Scientist: What is the target, and where does the binder sit on it?

Colleague: It is adenosylcobinamide kinase from Eubacteriales, an enzyme of vitamin B12 biosynthesis. The binder is a nanobody. Structures and outcomes alike are computed: binding effects are predicted by scoring modelled interfaces, and nothing is measured. The site mixes greasy and charged surface. Target Trp39, Ala42, His43, Leu69 and Lys72 lie on helices, Ile32 and Phe33 on a strand, and Tyr9, Gly11, Pro34, Gln35 and Glu76 in loops.

Scientist: Here are the two chains, each numbered sequentially from its first residue.
Target: MILIIGGAYQGKMAFAEQLLEEQKKNGKAGSIFPQFHMWVKAHMEADANDKISEHVNSNEKNDKLEKELREKLVQEPDTIIVCNELGCGVVPMDAFDRAWRERTGRLTCALAAQAEAVYRVTCGIGTRIK
Starting nanobody: QVQLQESGGGLVQAGSSLRLACAATGSTSKIFMMGWYRQAPGKQRGMVAIIRNTIVTWYADSVKGRFTISRDNAKNTVYLQMNSLKPEDTATYYCHALTGMSSDADDPEPEYWGQGTQVTVSS

Structure prediction before any mutation:
């Protein structure tokens, strides 16, 4: 799997589409997982609606989700994941947004450890950092 | 430039099943991920199920084992099979699509929402 990170509006999707096209030329069944940070947010919002009063702490749910994600990505080795860097810039005032920032960062670190390559895109330029 | 149209909602008894459908039209070749979200009165909109391609699925814990998301790429349609419905499942269900943002610098709307379909589960 390949991880692509960078700020909003840096051209990450255009870079991801170039990599996808190259994978297809090499006979790979590649796919893009866009907006990984929004996928993280969706799970956090769903967990908030299920309420922690069901006696399952948020760290246990987060660890289970990370394991499920890692296992599914092994089944699709040609996945290209695109994620905004939430950890650069001003720390959010909202507690949920701070938790989202932290959770996305932890998950992208786990993805980077599993990835065959990691790119950071800045101003339309992809730089390989792994 | 993507339009999403939900169907299949209604009023049912607890323990019943429903199947929601969401047909996508417009620039559908750029849709990389689709899902179902729901909003109950007085609650925030929350994820129910997400599908990427036709086989990679994710579910909210409250619906695991009861709901199944599926996608027919030929029809550009995503389905939500809802079994063993509970009163707590009463909500407006929204279809959601994430597009490829080849214009990551230019495209202001990377996501699209349907208008919603009401599901009411009576005890």
């Amino acid at each position: 799997m390949i991880l692509i990170i960078g700020g909003a509006y840096q051209g990450k999707m255009a870079f991801a589409e170039q990599l996808l096209e190259e994978q297809k030329k090499n006979g790979k069944a590649g796919s893009i997982f866009p907006q990984f940070h929004m996928w993280v947010k969706a799970h956090m919002e769903a967990d908030a609606n299920d309420k922690i009063s069901e006696h399952v702490n948020s760290n246990e749910k987060n660890d289970k989700l990370e394991k499920e994600l890692r296992e599914k990505l092994v089944q699709e080795p040609d996945t290209i994941i695109v994620c905004n860097e939430l950890g650069c810039g001003v720390v959010p005032m909202d507690a949920f947004d701070r938790a989202w920032r932290e959770r996305t960062g932890r998950l992208t670190c786990a993805l980077a450890a599993q990835a065959e390559a990691v790119y950071r895109v800045t101003c339309g330029i992809g730089t390989r950092i792994k | 430039q993507v339009q999403l149209q939900e169907s299949g909602g209604g009023l049912v008894q607890a323990g019943s099943s429903l199947r929601l459908a969401c047909a996508a039209t417009g620039s559908t070749s750029k849709i990389f991920m689709m899902g179902w979200y729901r909003q109950a009165p007085g609650k925030q909109r929350g994820m129910v199920a997400i599908i990427r391609n036709t086989i990679v699925t994710w579910y909210a814990d409250s619906v695991k084992g009861r709901f199944t998301i599926s996608r027919d790429n030929a029809k550009n349609t995503v389905y939500l099979q809802m079994n063993s419905l509970k009163p707590e499942d009463t909500a407006t269900y929204y279809c959601h699509a994430l597009t490829g943002m080849s214009s990551d610098a230019d495209d202001p709307e990377p996501e699209y929402w349907g208008q919603g379909t009401q599901v009411t589960v009576s005890s």
The starting design is the current lead. The first step pairs W58F in CDR2 with M101P in CDR3. Trp58 covers target Trp39, Glu68, Leu69 and Lys72, while Met101 only grazes Met13. Is binding to the target worse or better with W58F and M101P?

Colleague: Neither; it is predicted to be unchanged, so the current lead stays. Phe58 still covers Trp39, Glu68 and Lys72 and adds His43, and Pro101 rests on Met13 and Gln35. One aromatic ring probably does much the same job as the other here.

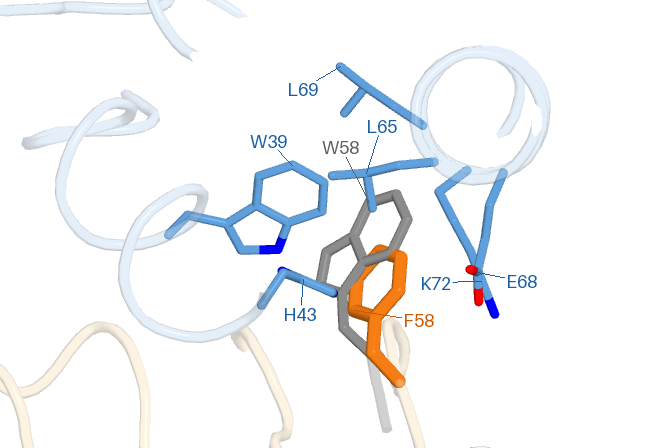
W58F, with the old side chain in gray, the new one in orange and target residues, including Trp39, His43, Glu68 and Lys72, in blue. These views use one predicted model apiece and draw its polar contacts as dashes; the discussion ignores those that don't recur across predictions.

Scientist: The next step is R52V with I55R, both in CDR2. Arg52 lies against target Phe33, hydrogen-bonds to Ser31 and forms a salt bridge with Glu76; Ile55 is only marginally near Glu76. Do these replacements weaken or strengthen the binder's grip on the target?

Colleague: They strengthen it, by prediction, and both are carried forward. Val52 keeps the contact with Phe33, and Arg55 takes over the salt bridge with Glu76. A likely reading is that each side chain now suits its neighbour: nonpolar against Phe33, positive against Glu76. The two are not tested apart.

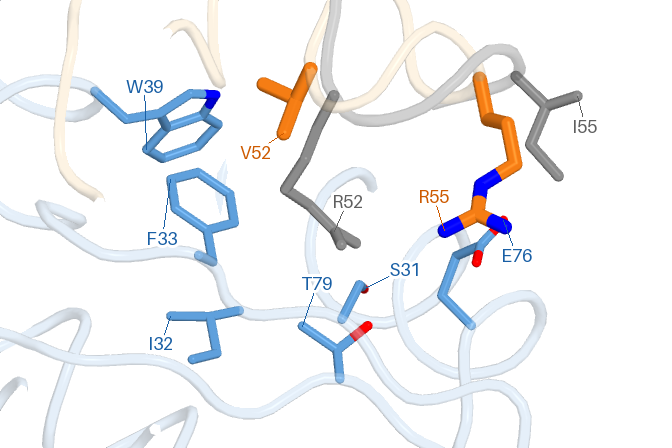
R52V and I55R, with target residues including Ser31, Phe33, Trp39 and Glu76.

Scientist: Now M33I in CDR1 with S103Y in CDR3. Met33 sits against target Trp39, and Ser103 is just within reach of Met13. What is the predicted outcome for complex formation?

Colleague: Complex formation is predicted to be strongly disfavoured, so the current lead stays. Ile33 moves to Phe33 and Pro34, and Tyr103 finds no lasting partner on the target. The binder's Arg38 also loses its salt bridge with target Asp47. These contacts do not fully explain so large a drop.

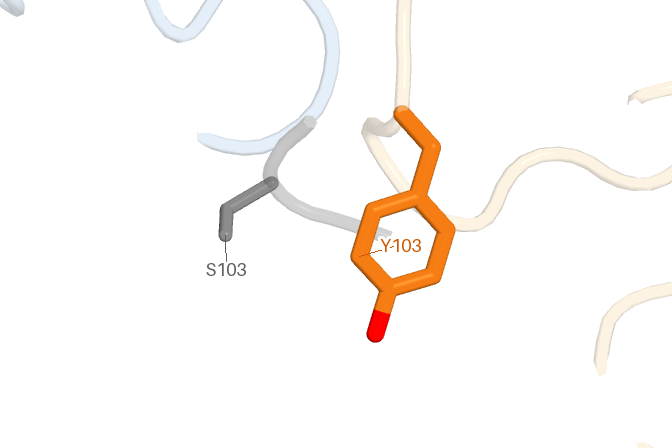
S103Y, with the old binder laid onto the new pose and no target residue close enough to be drawn.

Scientist: The next step is F32V in CDR1 with V52S in CDR2. Phe32 rests on target Pro34 and Gln35, and Val52 on Phe33. Is this variant a stronger or weaker binder than the current lead?

Colleague: Far weaker, by prediction; neither replacement is kept. Val32 holds on to Pro34 only, and Ser52 has no steady contact. Serine is small and polar, so it probably makes a poor cover for Phe33, though the shared change at position 32 clouds the point.

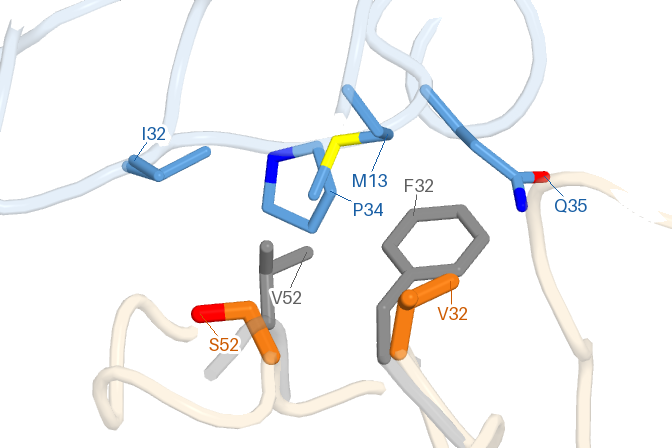
F32V and V52S, with the old binder laid onto the new pose and target Met13, Ile32, Pro34 and Gln35 drawn.

Scientist: F32V returns, this time with L98V in CDR3. Phe32 still lies on target Pro34 and Gln35; Leu98 lies on Met38. Does binding get worse or better?

Colleague: Most likely neither, so the current lead stands. Val32 keeps both of its neighbours, and Val98 touches Gln35 as well as Met38. Smaller nonpolar side chains seem to be tolerated in this pairing.

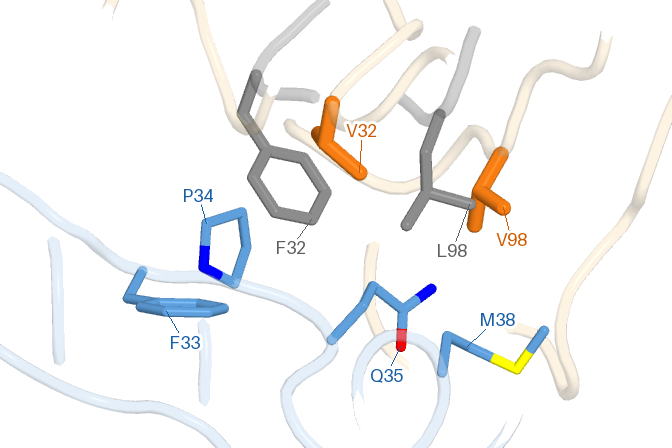
F32V and L98V, with target Phe33, Pro34, Gln35 and Met38.

Scientist: Next, A105D with E109V, both in CDR3. Neither Ala105 nor Glu109 has a steady contact with the target. Is binding worse or better with them?

Colleague: Better, according to the prediction, and both are carried forward. Asp105 forms a salt bridge with target Lys12, its side chain hydrogen-bonds to the backbone of Gly11, Lys12 and Met13, and its own backbone pairs with Tyr9. Val109 settles on Gln35 and Met38. Opposite charge at Lys12 is a plausible contributor, but the two replacements share the credit.

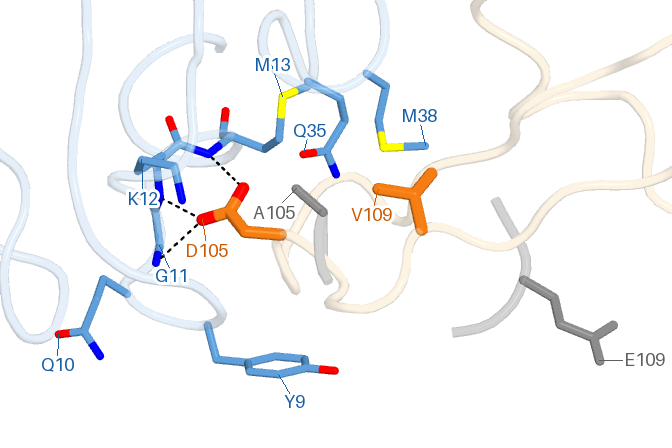
A105D and E109V, with target residues including Tyr9, Gly11, Lys12, Met13, Gln35 and Met38.

Scientist: The next step is M101L with D104E. Met101 is marginally near target Met13; Asp104 lies on Tyr9 and pairs with it backbone to backbone. Is the grip weakened or strengthened?

Colleague: Neither; the predicted grip is essentially unchanged, and the current lead stays. Leu101 rests on Pro34, while Glu104 keeps everything Asp104 had. The pairing with Tyr9 runs through the backbone, which may be why the side chain matters little.

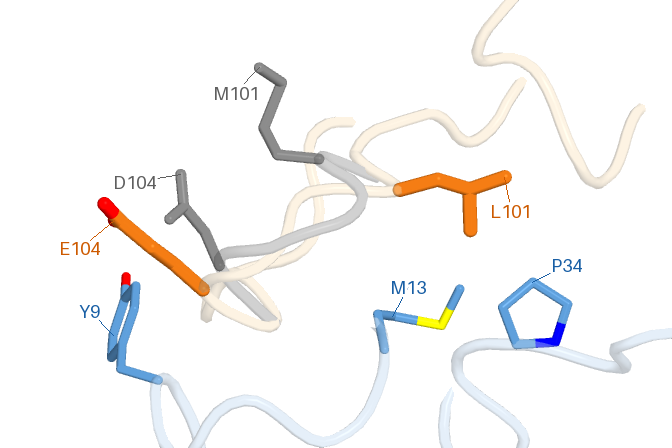
D104E and M101L, with target Tyr9, Met13 and Pro34.

Scientist: Then S103G with V109L. Ser103 only grazes target Gly11 and Met13; Val109 covers Gln35 and Met38. What is predicted for complex formation?

Colleague: It is predicted to be disfavoured, so the current lead stays. Gly103 has no steady contact, and Leu109 keeps Gln35 but loses Met38. The larger leucine may fit less well than valine, though the paired change at 103 leaves that open.

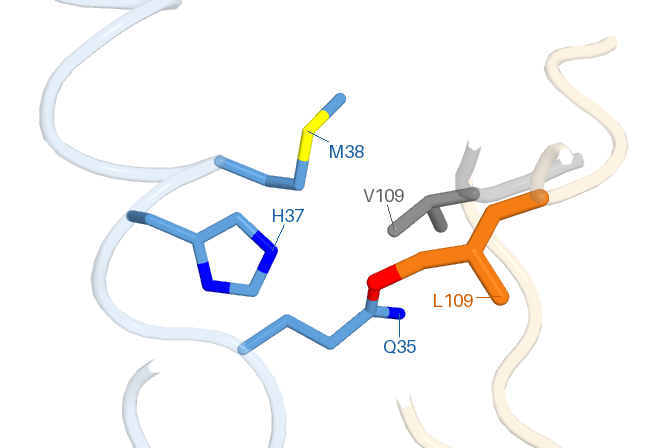
V109L, with target Gln35, His37 and Met38.

Scientist: Now F32I with L98Y. Phe32 touches target Pro34 and Gln35, and Leu98 touches Met38. Is this variant stronger or weaker than the current lead?

Colleague: Weaker, by prediction, and not kept. Ile32 lies on Ile32 and Pro34 of the target, Tyr98 reaches Gln35 rather than Met38, and the whole pose shifts. Tyrosine is bulkier and more polar than leucine, which may be what disturbs the fit.

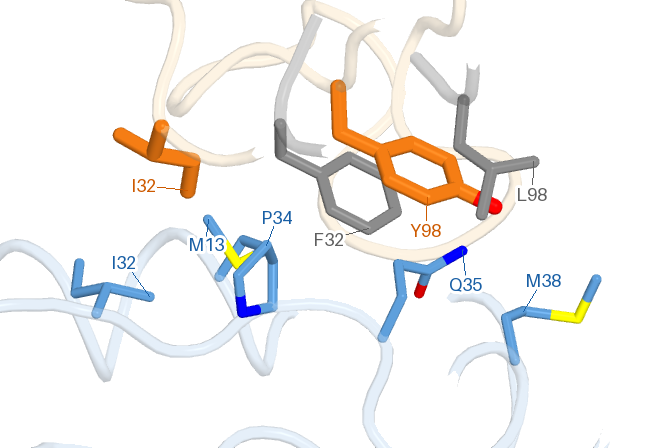
F32I and L98Y, with target Met13, Ile32, Pro34, Gln35 and Met38.

Scientist: The next step is N53V with V56E in CDR2. The Asn53 side chain hydrogen-bonds to the backbone of target Ile32; Val56 is at the edge of contact with Lys72. Does binding get worse or better?

Colleague: Most likely neither; the current lead stays. Val53 has only marginal contact with Ile32 and Pro34. Glu56 places a negative charge near Glu76, and Arg55 loses its salt bridge there. Those changes look unfavourable, so the contacts do not explain the level result.

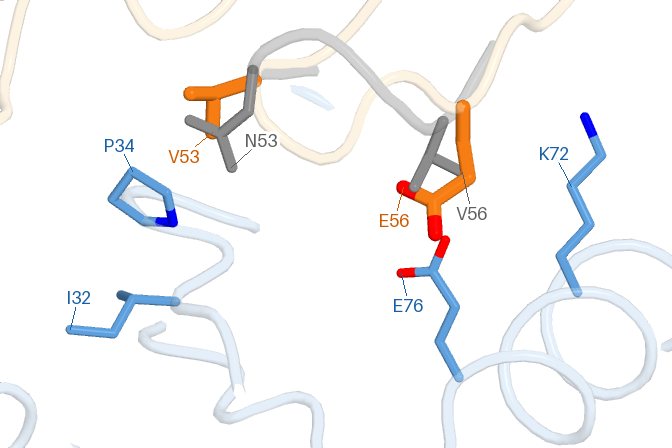
N53V and V56E, with target Ile32, Pro34, Lys72 and Glu76.

Scientist: Next, S102K with D106E in CDR3. Ser102 is marginally near target Met13 and Glu17, and Asp106 near Tyr9, Gln35 and Asn84. Is binding worse or better?

Colleague: Neither; it is predicted to be unchanged, and nothing is carried forward. Lys102 finds no steady partner, and Glu106 stays as loosely placed as Asp106. With so little contact at either position beforehand, there is probably little to lose.

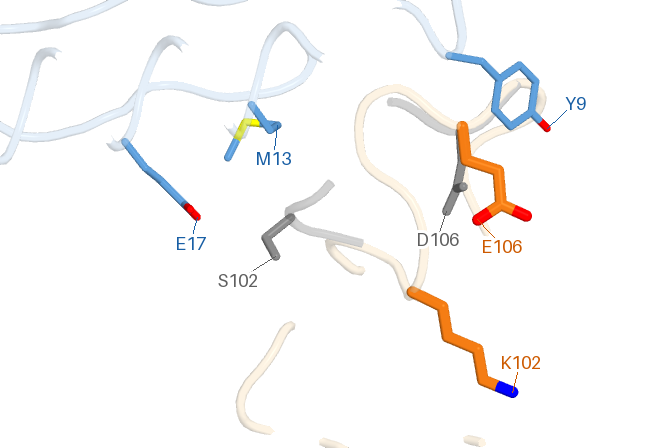
D106E and S102K, with target Tyr9, Met13 and Glu17.

Scientist: D106E comes again, now with V52I. Val52 covers target Phe33; Asp106 has the same loose contacts as before. Is the grip weakened or strengthened?

Colleague: Neither, by prediction, so the current lead holds. Ile52 covers Phe33 and reaches Trp39, and Glu106 rests on Tyr9, while the binder's Met33 leaves Trp39. Isoleucine is nonpolar like valine, which plausibly keeps position 52 content.

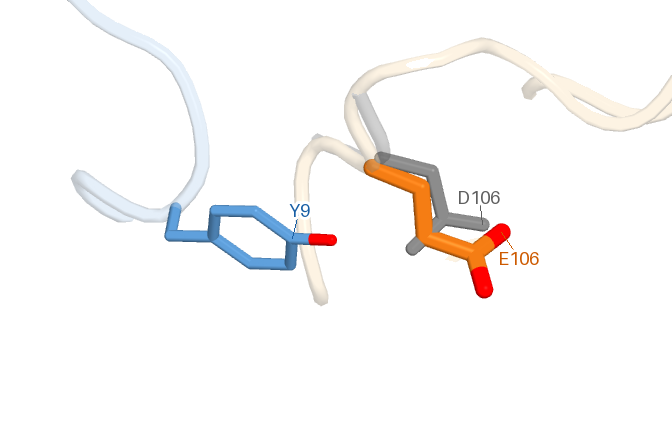
D106E, with target Tyr9.

Scientist: Now D104Y with V109T. Asp104 lies on target Tyr9 and pairs with its backbone; Val109 lies on Gln35 and Met38. What is predicted for complex formation?

Colleague: It is predicted to be unaffected, and the current lead stays. Tyr104 keeps the backbone pairing and the contact with Tyr9, and Thr109 keeps both of its neighbours. Threonine is close to valine in size, a likely reason it is tolerated.

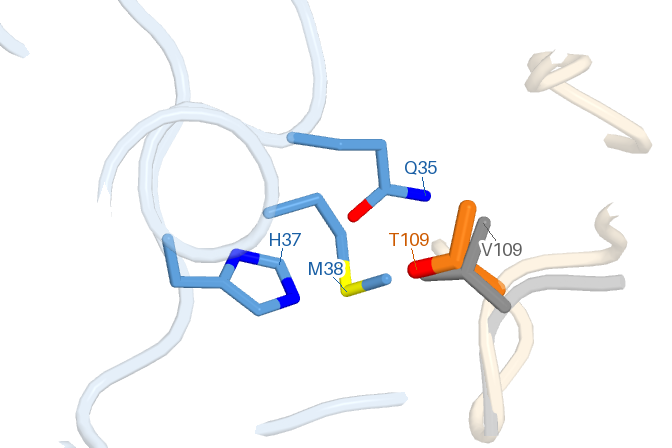
V109T, with target Gln35, His37 and Met38.

Scientist: Then V56L with W58F. Val56 only skims target Lys72; Trp58 covers Phe33, Trp39, His43, Glu68 and Lys72. Is this variant stronger or weaker than the current lead?

Colleague: Stronger, by prediction, and both replacements are carried forward. Leu56 now covers Phe33, Lys72 and Glu76, while Phe58 holds Phe33, Trp39, Leu69 and Lys72. The pose shifts, and the binder's Lys30 gains a salt bridge with target Glu17. The longer leucine probably fills space valine leaves open, but the pair is scored together.

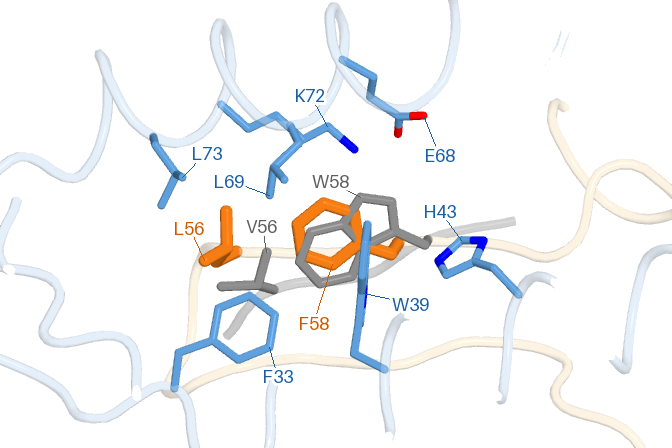
W58F and V56L, with target residues including Phe33, Trp39, His43, Leu69 and Lys72.

Scientist: The next step is F58I with Y59Q. Phe58 has the four neighbours just named, and Tyr59 is marginally near target His43. Does binding get worse or better?

Colleague: Worse, most likely, so the current lead stays. Ile58 keeps Phe33 and Trp39 but loses Leu69 and Lys72; Gln59 remains marginal. Losing the aromatic ring at 58 is the likelier cause, though not an isolated one.

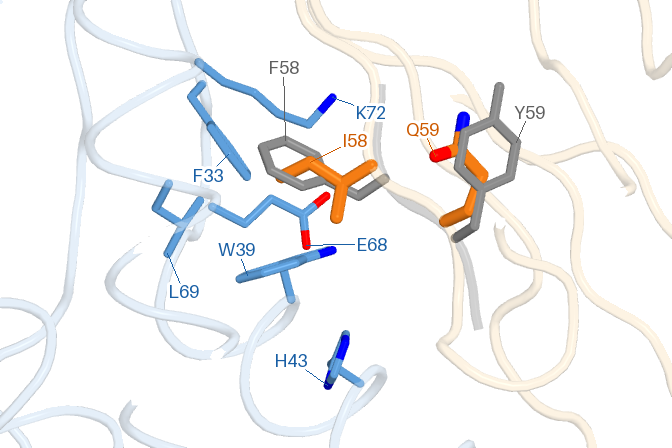
F58I and Y59Q, with target residues including Phe33, Trp39, His43, Leu69 and Lys72.

Scientist: Next, Y59W with D106S. Tyr59 is still marginal at target His43. In the current lead, the Asp106 side chain hydrogen-bonds to the backbone of Gly11. Is binding worse or better?

Colleague: Worse, by prediction, and neither is kept. Trp59 merely nears Lys72, and Ser106 moves to Tyr9, giving up the Gly11 hydrogen bond. The pose shifts and the Lys30–Glu17 salt bridge goes too. Serine is shorter and uncharged, so it may be a poor substitute here.

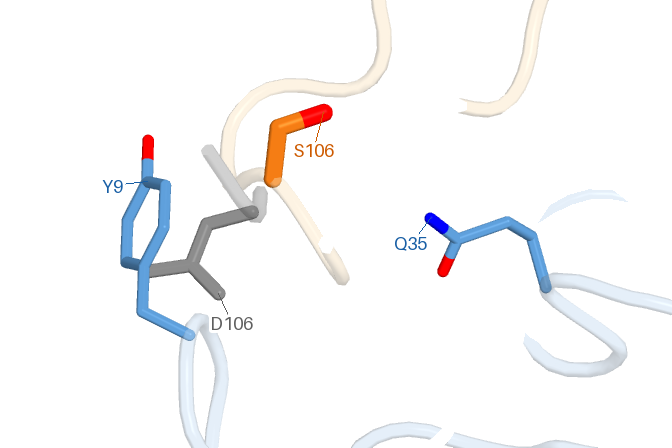
D106S, with the old binder laid onto the new pose and target Tyr9 and Gln35 drawn.

Scientist: Now F58Y with P108Y. Phe58 covers target Phe33, Trp39, Leu69 and Lys72; Pro108 is marginally near Tyr9 and Gln35. Is the grip weakened or strengthened?

Colleague: Weakened, and by a large margin in the prediction; the current lead stays. Tyr58 keeps Trp39 and regains His43 but loses the other three, Tyr108 has no steady contact, and the Lys30–Glu17 salt bridge disappears. Tyrosine's added polar group may suit this greasy pocket poorly.

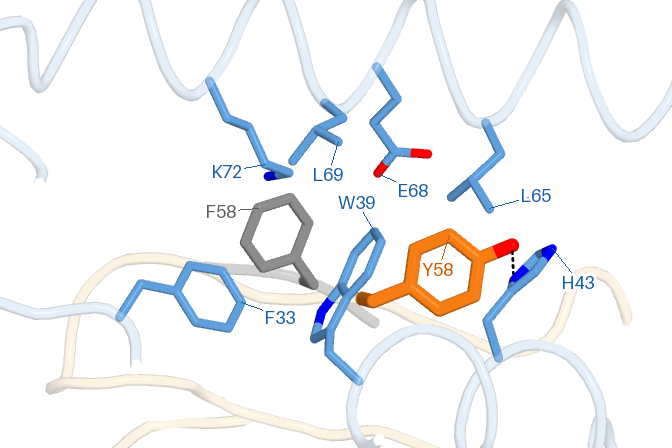
F58Y, with target residues including Phe33, Trp39, His43, Leu69 and Lys72.

Scientist: Which design is the overall best?

Colleague: The one carrying R52V, I55R, V56L, W58F, A105D and E109V, predicted to bind far better than the start. Whether it really binds is unknown.
Final nanobody: QVQLQESGGGLVQAGSSLRLACAATGSTSKIFMMGWYRQAPGKQRGMVAIIVNTRLTFYADSVKGRFTISRDNAKNTVYLQMNSLKPEDTATYYCHALTGMSSDDDDPVPEYWGQGTQVTVSS

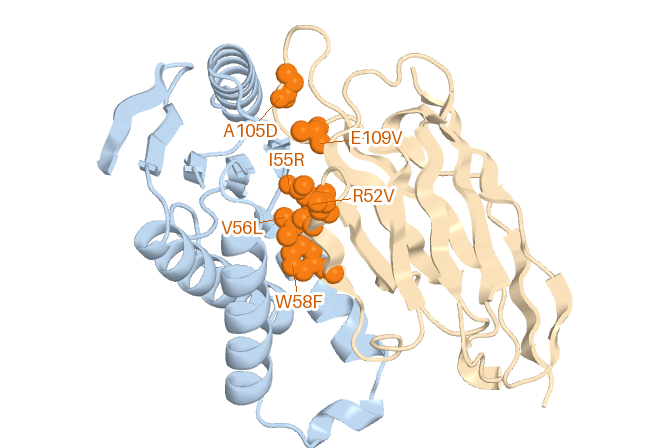
The whole final complex, with the target in pale blue, the binder in pale orange and the side chains that differ from the start as orange spheres.

Scientist: What does this target want from a binder?

Colleague: The predictions favor a greasy CDR2 with one well-placed positive charge. Position 52 wants a nonpolar side chain against target Phe33: valine and isoleucine hold up, while serine appears in a far worse pair. Position 55 suits arginine, facing Glu76. Position 56 favors leucine. Position 58 wants a nonpolar aromatic, tryptophan or phenylalanine, over Trp39 and Lys72; isoleucine and tyrosine both come in losing pairs.

In CDR1, phenylalanine at 32 is the safe choice, since valine is tolerated in one pair but not in another. Methionine at 33 is best left alone.

In CDR3, the predictions favor acidic residues near Lys12 and the Gly11 backbone. The exact partner moves, though: in the final model Asp107, not Asp105, bridges Lys12, and Asp106 holds Gly11. Position 109 accepts valine or threonine beside Gln35, with leucine doubtful. Position 98 favors leucine or valine over tyrosine. Position 104 is permissive.

What to avoid is polar or poorly fitting side chains against the greasy patch, and extra bulk at 98 or 103. Most replacements are scored in pairs, so these are leanings, not isolated effects.